Designing a minibinder against a Hydrogenophilus thioredoxin-like protein

The target is a thioredoxin-like protein from Hydrogenophilus.

Target sequence: MLFLIVSPAFAAPTEPISKTHTEIPPATDLAADGAWSKTTRKPILLYFERRECPYCVRAQRYLESVAQSRRDRARFRRIEADRADLPLIDFQGNPTHHAAFARVMKGTLTPTVMVVDGDGKPLAPPLIGLPDESFYSYYLEQLIEDGEAQLQHAANR

Starting binder: GFSEEDRKAAQEDLKILKEELKKIPSMSPEDKERALERAKVLHEFVVAILNGDEEILKSYGMTKEEAKEAKEIYEKIIKKLE

Predicted structure:
């Protein structure tokens, strides 16, 4: 008995898209996000998370609040660092997946937030972990401000 | 509802996608291969969203009708290039 094997060009995600961050959608096309950043001169914030991450759970409300209130100043995208089944287009236009992209960006310690330019280049040191929870929103705001300042400096050269 | 910034971004993204479909005949072979791979990835995401919890569309500023339109455009791109 002969079985017909159909091999799709891309594997569909094997698990549902996470709903843990309604204000921070998963990254899908970072090349398009990068083009947006270059056109608007606004930074991209990459939020690296994973399943079974207690600090990610504690960080959630601060990240959602900042993402909602600063939507006009930055584009927010989450990277699910433990998901090799979530496909992604990277900043160079190449197909990859979230887990591989997190490794390339060194965003495997979670939670991590990075502010990057339209090519995915870091504009400031990343915010790693959940340092001093009572100041976490302030640190997120500072990261946005640092990214904006670097983009403005580059534009004025 | 949707923020004004999210709505503007989603509308611009759809406009760019429509322009990409029109540019396919003039693309180099390398650009056609990249466009095919990209369309397959993005089609998988939009299908998963439309078959699952559509509430995530709000985070992109995209309506259900716009997501369906994008899905159709990705399918046309794939058909033209595979």
């Amino acid at each position: 008995m002969l079985f017909l094997i159909v091999s799709p060009a891309f594997a569909a995600p094997t698990e549902p898209i996470s709903k843990t961050h309604t204000e921070i959608p998963p990254a899908t096309d970072l090349a398009a996000d990068g083009a947006w950043s270059k056109t608007t001169r606004k930074p991209i914030l990459l939020y690296f998370e994973r399943r079974e991450c207690p600090y990610c759970v504690r960080a959630q409300r601060y990240l959602e609040s900042v993402a909602q209130s600063r939507r006009d100043r930055a584009r927010f995208r989450r990277i699910e660092a433990d998901r090799a089944d979530l496909p992604l287009i990277d900043f160079q236009g190449n197909p990859t997946h979230h887990a591989a992209f997190a490794r390339v960006m060194k965003g495997t310690l979670t939670p991590t937030v990075m502010v990057v330019d339209g090519d995915g280049k870091p504009l400031a040191p990343p915010l790693i972990g959940l340092p001093d929870e009572s100041f976490y929103s302030y640190y997120l705001e500072q990261l946005i401000e640092d990214g904006e300042a670097q983009l403005q400096h580059a534009a004025n050269r | 509802g949707f923020s004004e910034e999210d709505r503007k971004a989603a509308q611009e993204d759809l406009k760019i996608l429509k322009e990409e479909l029109k540019k396919i005949p003039s693309m180099s072979p390398e650009d056609k291969e990249r466009a095919l791979e990209r369309a397959k990835v993005l089609h998988e995401f939009v299908v998963a969203i439309l078959n699952g919890d559509e509430e995530i569309l709000k985070s992109y500023g995209m309506t259900k009708e716009e997501a369906k339109e994008a899905k159709e455009i990705y399918e046309k791109i794939i058909k033209k290039l595979e």

All structures and binding outcomes here are computed predictions, with no experiment behind them.

1. Glu5Asp/Leu42Arg/Tyr60Ala is predicted to bind far more weakly than the starting design, which is kept. Originally, binder Glu5 rests against the target's Asp72, and Leu42, in helix 2, against its Thr28 and Asp29. Tyr60, in helix 3, lies on the target's Pro25 and hydrogen-bonds to the Pro26 backbone. Alanine has neither the ring nor the hydroxyl for that job, but the mutant has no reliable pose, and any of the three mutations could be responsible.

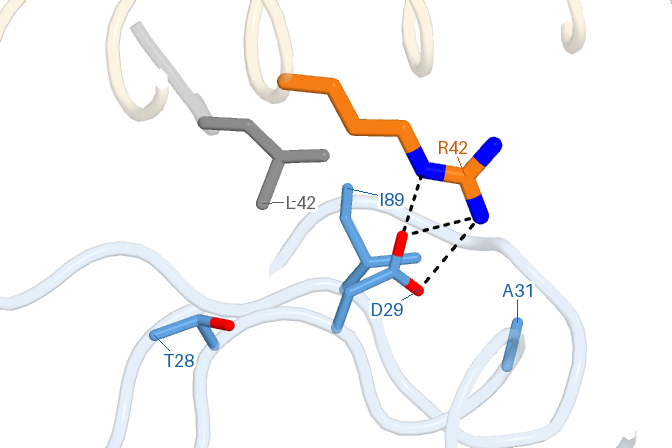
Leu42Arg near target Thr28 and Asp29, with the old side chain in gray, the new one in orange and target residues in blue. Each close-up shows one of several predicted models, with close polar atoms joined by dashes; the text counts only contacts that most of the models share.

2. With Arg38Asn/Val41Asp, predicted affinity falls sharply, and the starting design stays. In helix 2, Arg38 forms a salt bridge with the target's Asp29 and touches its Ile89, while Val41 nestles among target Phe10, Pro87, Leu88 and Ile89. The mutant cannot be placed with confidence, but removing a charge pair and putting a carboxylate on a hydrophobic patch are both plausible costs.

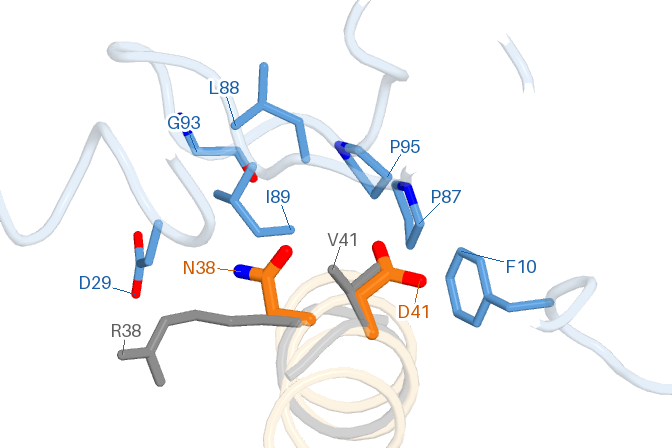
Arg38Asn/Val41Asp laid onto the earlier pose, near target Asp29, Pro87 and Ile89.

3. Gly1Asn/Phe45Asn is predicted to bind much more tightly and becomes the best design so far. Phe45, in helix 2, contacts the target's Ile17, Thr28, Leu86 and Pro87. The smaller Asn45 keeps Thr28 and Pro87 and adds a hydrogen bond to the Pro87 backbone. Binder Glu44 now reaches that proline too, while Glu37 loses its packing on target Pro95. Position 1 makes no lasting contact in either form, so position 45 is the likelier source of the gain, perhaps because a smaller side chain lets the helix sit better.

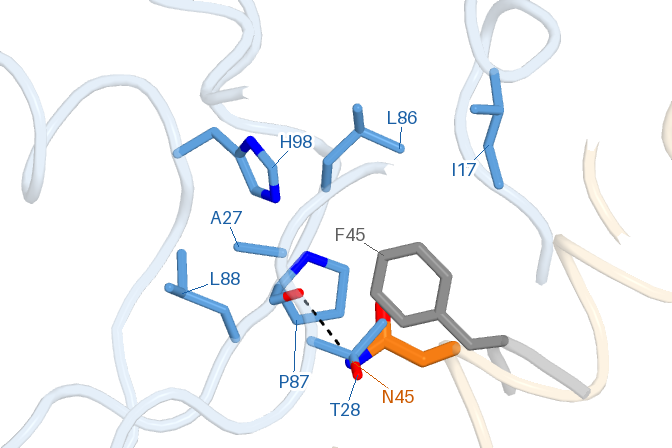
Phe45Asn among target Ile17, Thr28, Leu86 and Pro87.

4. Adding Ala9Glu/Glu37Lys lowers predicted affinity, so neither mutation is kept. Ala9, in helix 1, only grazes the target's Arg75, whereas Glu9 forms a salt bridge with it. Binder position 37 brushes target Pro95 with either charge. The binder also shifts on the target, so the new bridge may come at the expense of fit elsewhere, though the contacts do not clearly explain the loss.

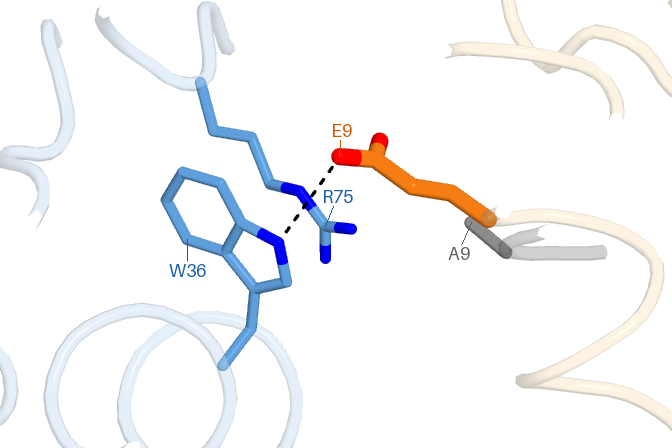
Ala9Glu beside target Trp36 and Arg75.

5. Ala9Glu/Ile56Met brings a large fall in predicted affinity and is dropped. In the best design so far, Ile56 in helix 3 sits against the target's Ile17 and Lys19, and a longer, more flexible methionine may fit there less well. No dependable pose is available to check this, and Ala9Glu, shared with the previous mutant, is also a suspect.

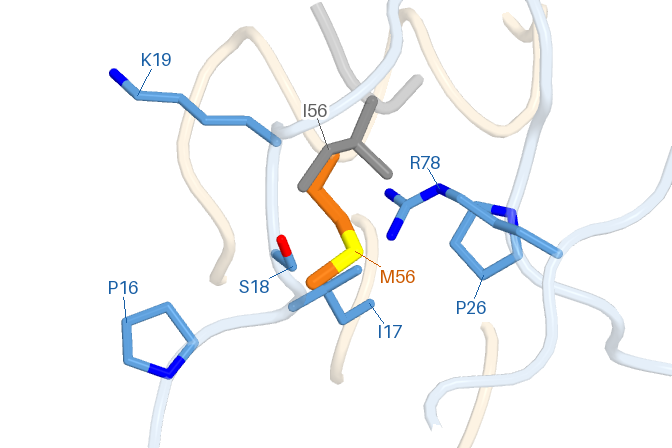
Ile56Met laid onto the earlier pose, near target Ile17 and Lys19.

6. For Leu42Arg/Asn51Gln/Ile56Leu, predicted affinity rises, and all three carry forward. Leu42 lies against the target's Asp29 and Ile89, while Arg42 makes a salt bridge with Asp29, a more natural match for an acidic neighbor. Binder position 51 loses a faint touch on target Ala12, and position 56 lets go of target Ile17 and Lys19. The pose shifts and helix 1 finds new partners: Glu5 meets target Thr40, Asp6 hydrogen-bonds to target Trp36, and Lys8 meets target Thr39. Lost are the salt bridges from Asp6 to target Arg71 and from Arg38 to target Asp29, along with Val41's contact with target Pro95. The gain may come from this whole rearrangement. Leu42Arg also appears in mutant 1, so its fate seems to depend on the surrounding sequence.

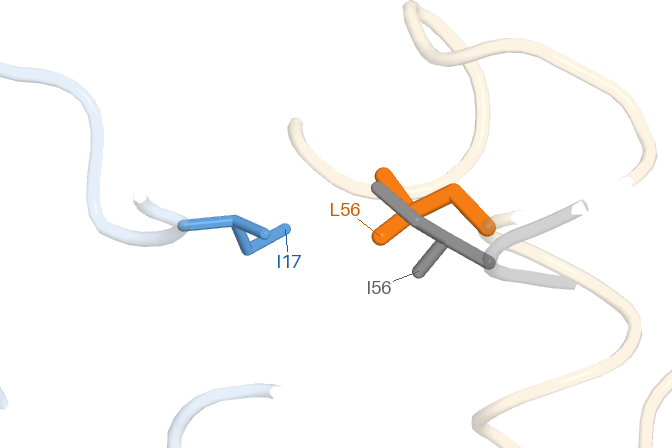
Ile56Leu near target Ile17, with the old binder laid onto the new pose.

7. Asp13Tyr/Asn45Ile/Ile49Leu is predicted to bind more tightly and takes over as the best design so far. Asp13, in helix 1, scarcely reaches the target's Ala32 and Ala35, but Tyr13 covers Ala32 and hydrogen-bonds to target Asp29. Replacing a negative charge with a hydrogen-bond donor near that aspartate plausibly helps. Ile45 stays against target Thr28, giving up the backbone hydrogen bond that Asn45 makes there in the shifted pose, and Leu49 leaves target Ile17. Binder Glu5 and Val41 also lose target Thr40 and Pro87, respectively. Amid these losses Tyr13 looks like the main contributor, although it is not tested alone.

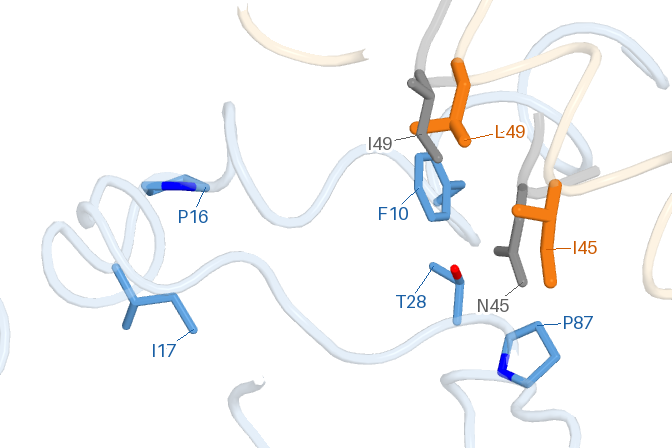
Asn45Ile/Ile49Leu with target Ile17, Thr28 and Pro87.

8. Glu5Leu/Arg38Lys/Gln51Asn sends predicted affinity down steeply and is discarded. Binder Glu5 by now forms a salt bridge with the target's Lys42, which leucine trades for simple contact with its Thr40. Arg38 lies along target Ile89 and Gly93 and hydrogen-bonds to the Gly93 backbone, whereas lysine merely touches Gly93. Keeping the charge thus does not preserve what arginine's broad guanidinium group does. Position 51 stays off the target, which points to the other two mutations.

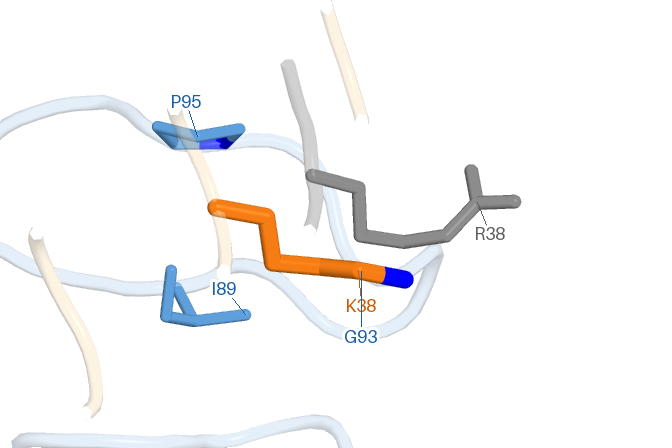
Arg38Lys beside target Ile89, Gly93 and Pro95.

9. The Lys8Ile/Leu56Ala mutant is predicted to bind more weakly and is set aside. Lys8 leans on the target's Thr39, which the shorter, branched isoleucine hardly reaches. Binder position 56 has no steady target contact either way, so the loss may come from position 8, although trimming Leu56 could also loosen the binder's own fold.

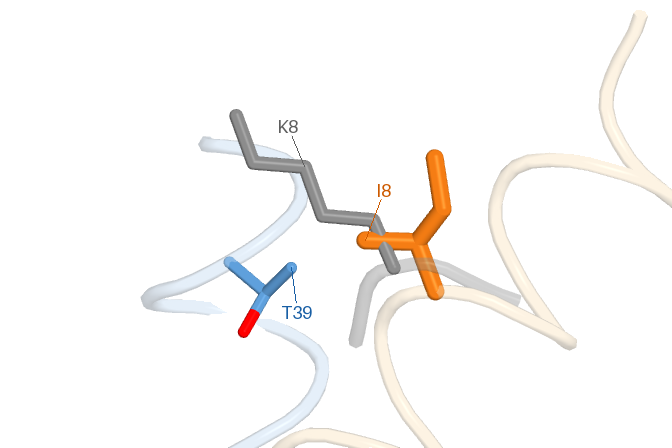
Lys8Ile next to target Thr39.

10. With Phe2Tyr/Asp31Glu/Val41Glu, predicted affinity falls a long way, leaving the best design so far in place. Phe2, in the N-terminal loop, only skims the target's Arg71, and binder Asp31 has no regular partner, but Val41 sits on target Ile89. No trustworthy pose emerges. As in mutant 2, an acid facing that hydrophobic side chain is a reasonable suspect.

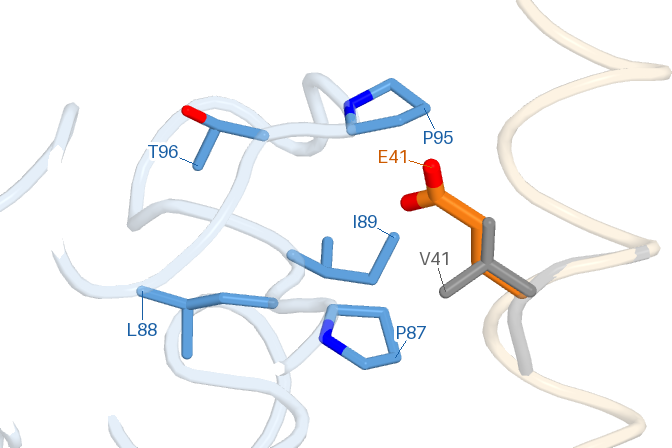
Val41Glu laid onto the earlier pose, near target Pro87, Ile89 and Pro95.

11. Tyr13Phe/Ile16Val/Arg42His is predicted to bind far more weakly and is not kept. Its pose is uncertain, but it alters both binder residues that bond to the target's Asp29. Phenylalanine lacks Tyr13's hydroxyl, and histidine is shorter than Arg42 and mostly uncharged. Since Ile16 only brushes target Ala35, a lost hold on Asp29 is the simplest reading.

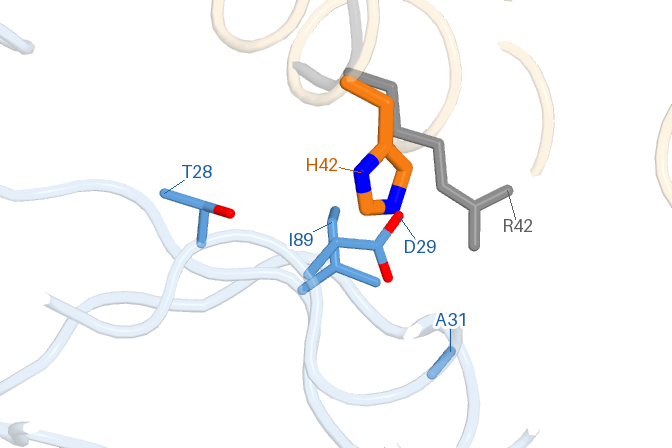
Arg42His laid onto the earlier pose, near target Thr28, Asp29 and Ile89.

12. Phe2Asn/Gly61Phe leaves predicted affinity essentially unchanged, so the best design so far stands. Gly61, in a loop, barely meets the target's Arg75, while Phe61 spreads over its Asp33, Trp36, Arg75 and Arg77. Binder Arg42 adds packing against target Asp29, and position 2 still just grazes target Arg71. The added contacts bring no clear benefit, for reasons the structure does not reveal.

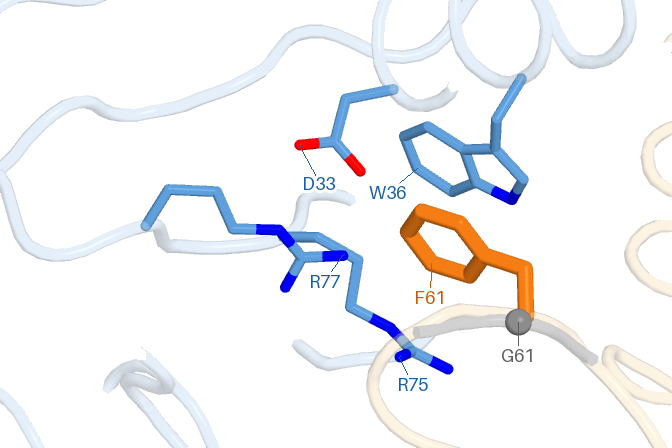
Gly61Phe among target Asp33, Trp36, Arg75 and Arg77.

13. Glu5Arg/Ala9Ile/Glu12Asp cuts predicted affinity heavily and is rejected. Arginine at binder position 5 reverses the charge that pairs with the target's Lys42. Ala9 now fits against target Trp36 and Thr39, where isoleucine may be too bulky, while Glu12 has only a glancing contact with Thr39. Repulsion and crowding both make sense, but without a credible pose they remain inferences.

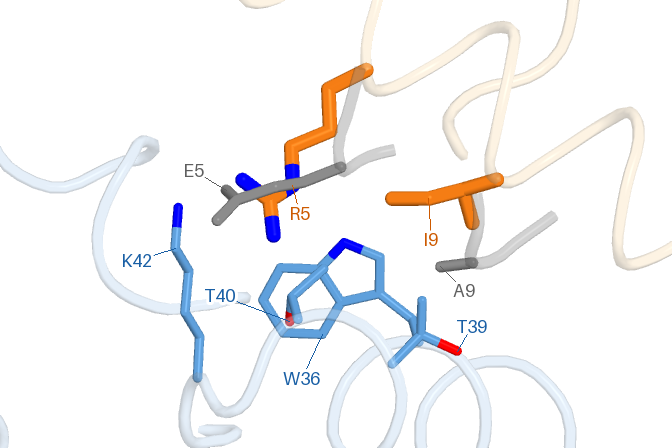
Glu5Arg/Ala9Ile with target Trp36, Thr39 and Lys42.

14. For Phe2Tyr/Asp6Glu/Tyr60Trp, much weaker binding is predicted, and nothing carries forward. Binder Asp6 hydrogen-bonds to the target's Trp36, and Tyr60 lies against target Pro25, Thr28 and Arg77 while bonding to the Pro26 backbone. The mutations look conservative, yet the complex has no well-defined pose. Hydrogen bonds need precise geometry, which a longer acid or a larger ring without the hydroxyl could spoil.

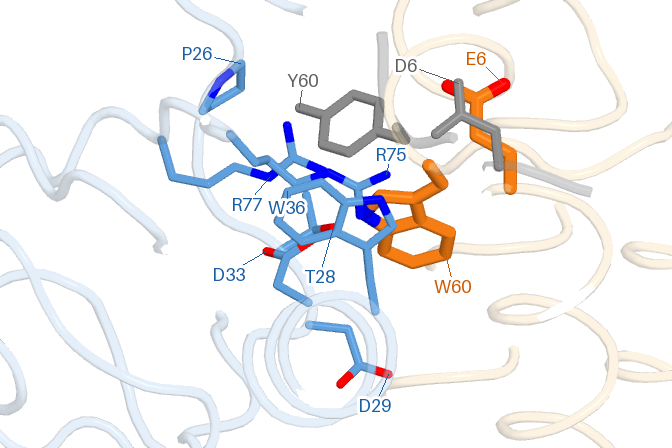
Asp6Glu/Tyr60Trp with target Pro26, Thr28, Trp36 and Arg77.

15. Phe2Glu/Arg42Trp/Glu44Val produces a steep drop in predicted affinity and is passed over. Binder Phe2 and Glu44 have little or no target contact, whereas Arg42 supplies the salt bridge to target Asp29. A bulky, neutral tryptophan cannot replace that bridge, which probably matters most, though the mutant's placement is too uncertain to confirm it.

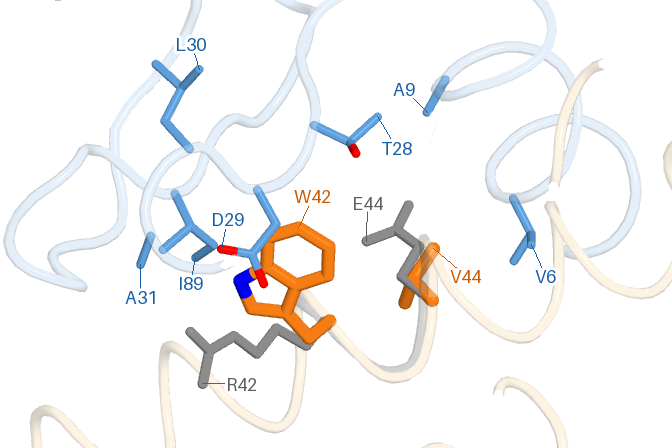
Arg42Trp/Glu44Val laid onto the earlier pose, near target Ala9, Asp29 and Ile89.

16. Phe2Tyr/Ala9Asn/Val41Ile is predicted to bind much more weakly and is not adopted. It enlarges two small contact residues, Ala9 against the target's Trp36 and Thr39, and Val41 against its Ile89. Either site may lack the room, but there is no convincing pose to show this. Phe2Tyr cannot be cleared either, since every mutant carrying it fares badly.

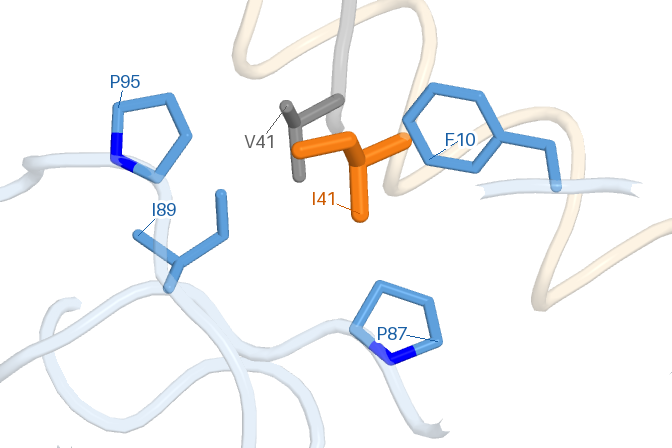
Val41Ile near target Phe10, Pro87, Ile89 and Pro95.

The best design overall is mutant 7, which carries Gly1Asn/Asp13Tyr/Leu42Arg/Phe45Ile/Ile49Leu/Asn51Gln/Ile56Leu. It has a confidently modelled interface and is predicted to bind far more tightly than the starting design.

Final binder: NFSEEDRKAAQEYLKILKEELKKIPSMSPEDKERALERAKVRHEIVVALLQGDEELLKSYGMTKEEAKEAKEIYEKIIKKLE

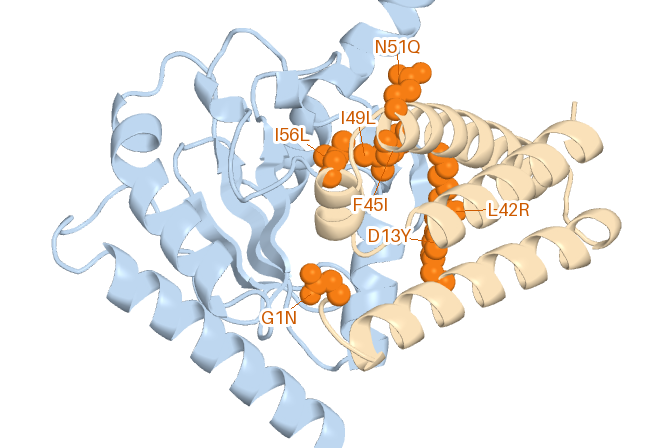
The whole final complex, with the target in pale blue, the binder in pale orange and side chains that differ from the start as orange spheres.

Because every mutant combines several mutations, the preferences at single positions are inferred. The predictions favor a binder that holds the target's Asp29 from two helices, with an arginine at position 42 for the salt bridge and a tyrosine at 13 for the hydrogen bond. Along helix 2, they favor arginine at 38 to reach the target's Gly93 backbone, a compact hydrophobic valine at 41 on its Ile89, and something smaller than phenylalanine at 45 beside its Thr28.

In helix 1, the favored set is an acid at 5 for target Lys42, aspartate at 6 for target Trp36, a long side chain at 8 for target Thr39, and a small alanine at 9. In helix 3, Tyr60 offers a ring for target Pro25, Thr28 and Arg77 and a hydrogen bond to the Pro26 backbone, while the backbone of binder Ser59 bonds to target Arg77.

The predictions argue against acids at binder position 41, larger residues at 9, and replacements that remove the bonds to target Asp29. Even similar-looking substitutes for Asp6, Arg38 or Tyr60 appear risky, and an added salt bridge or a wider contact patch does not necessarily raise predicted affinity.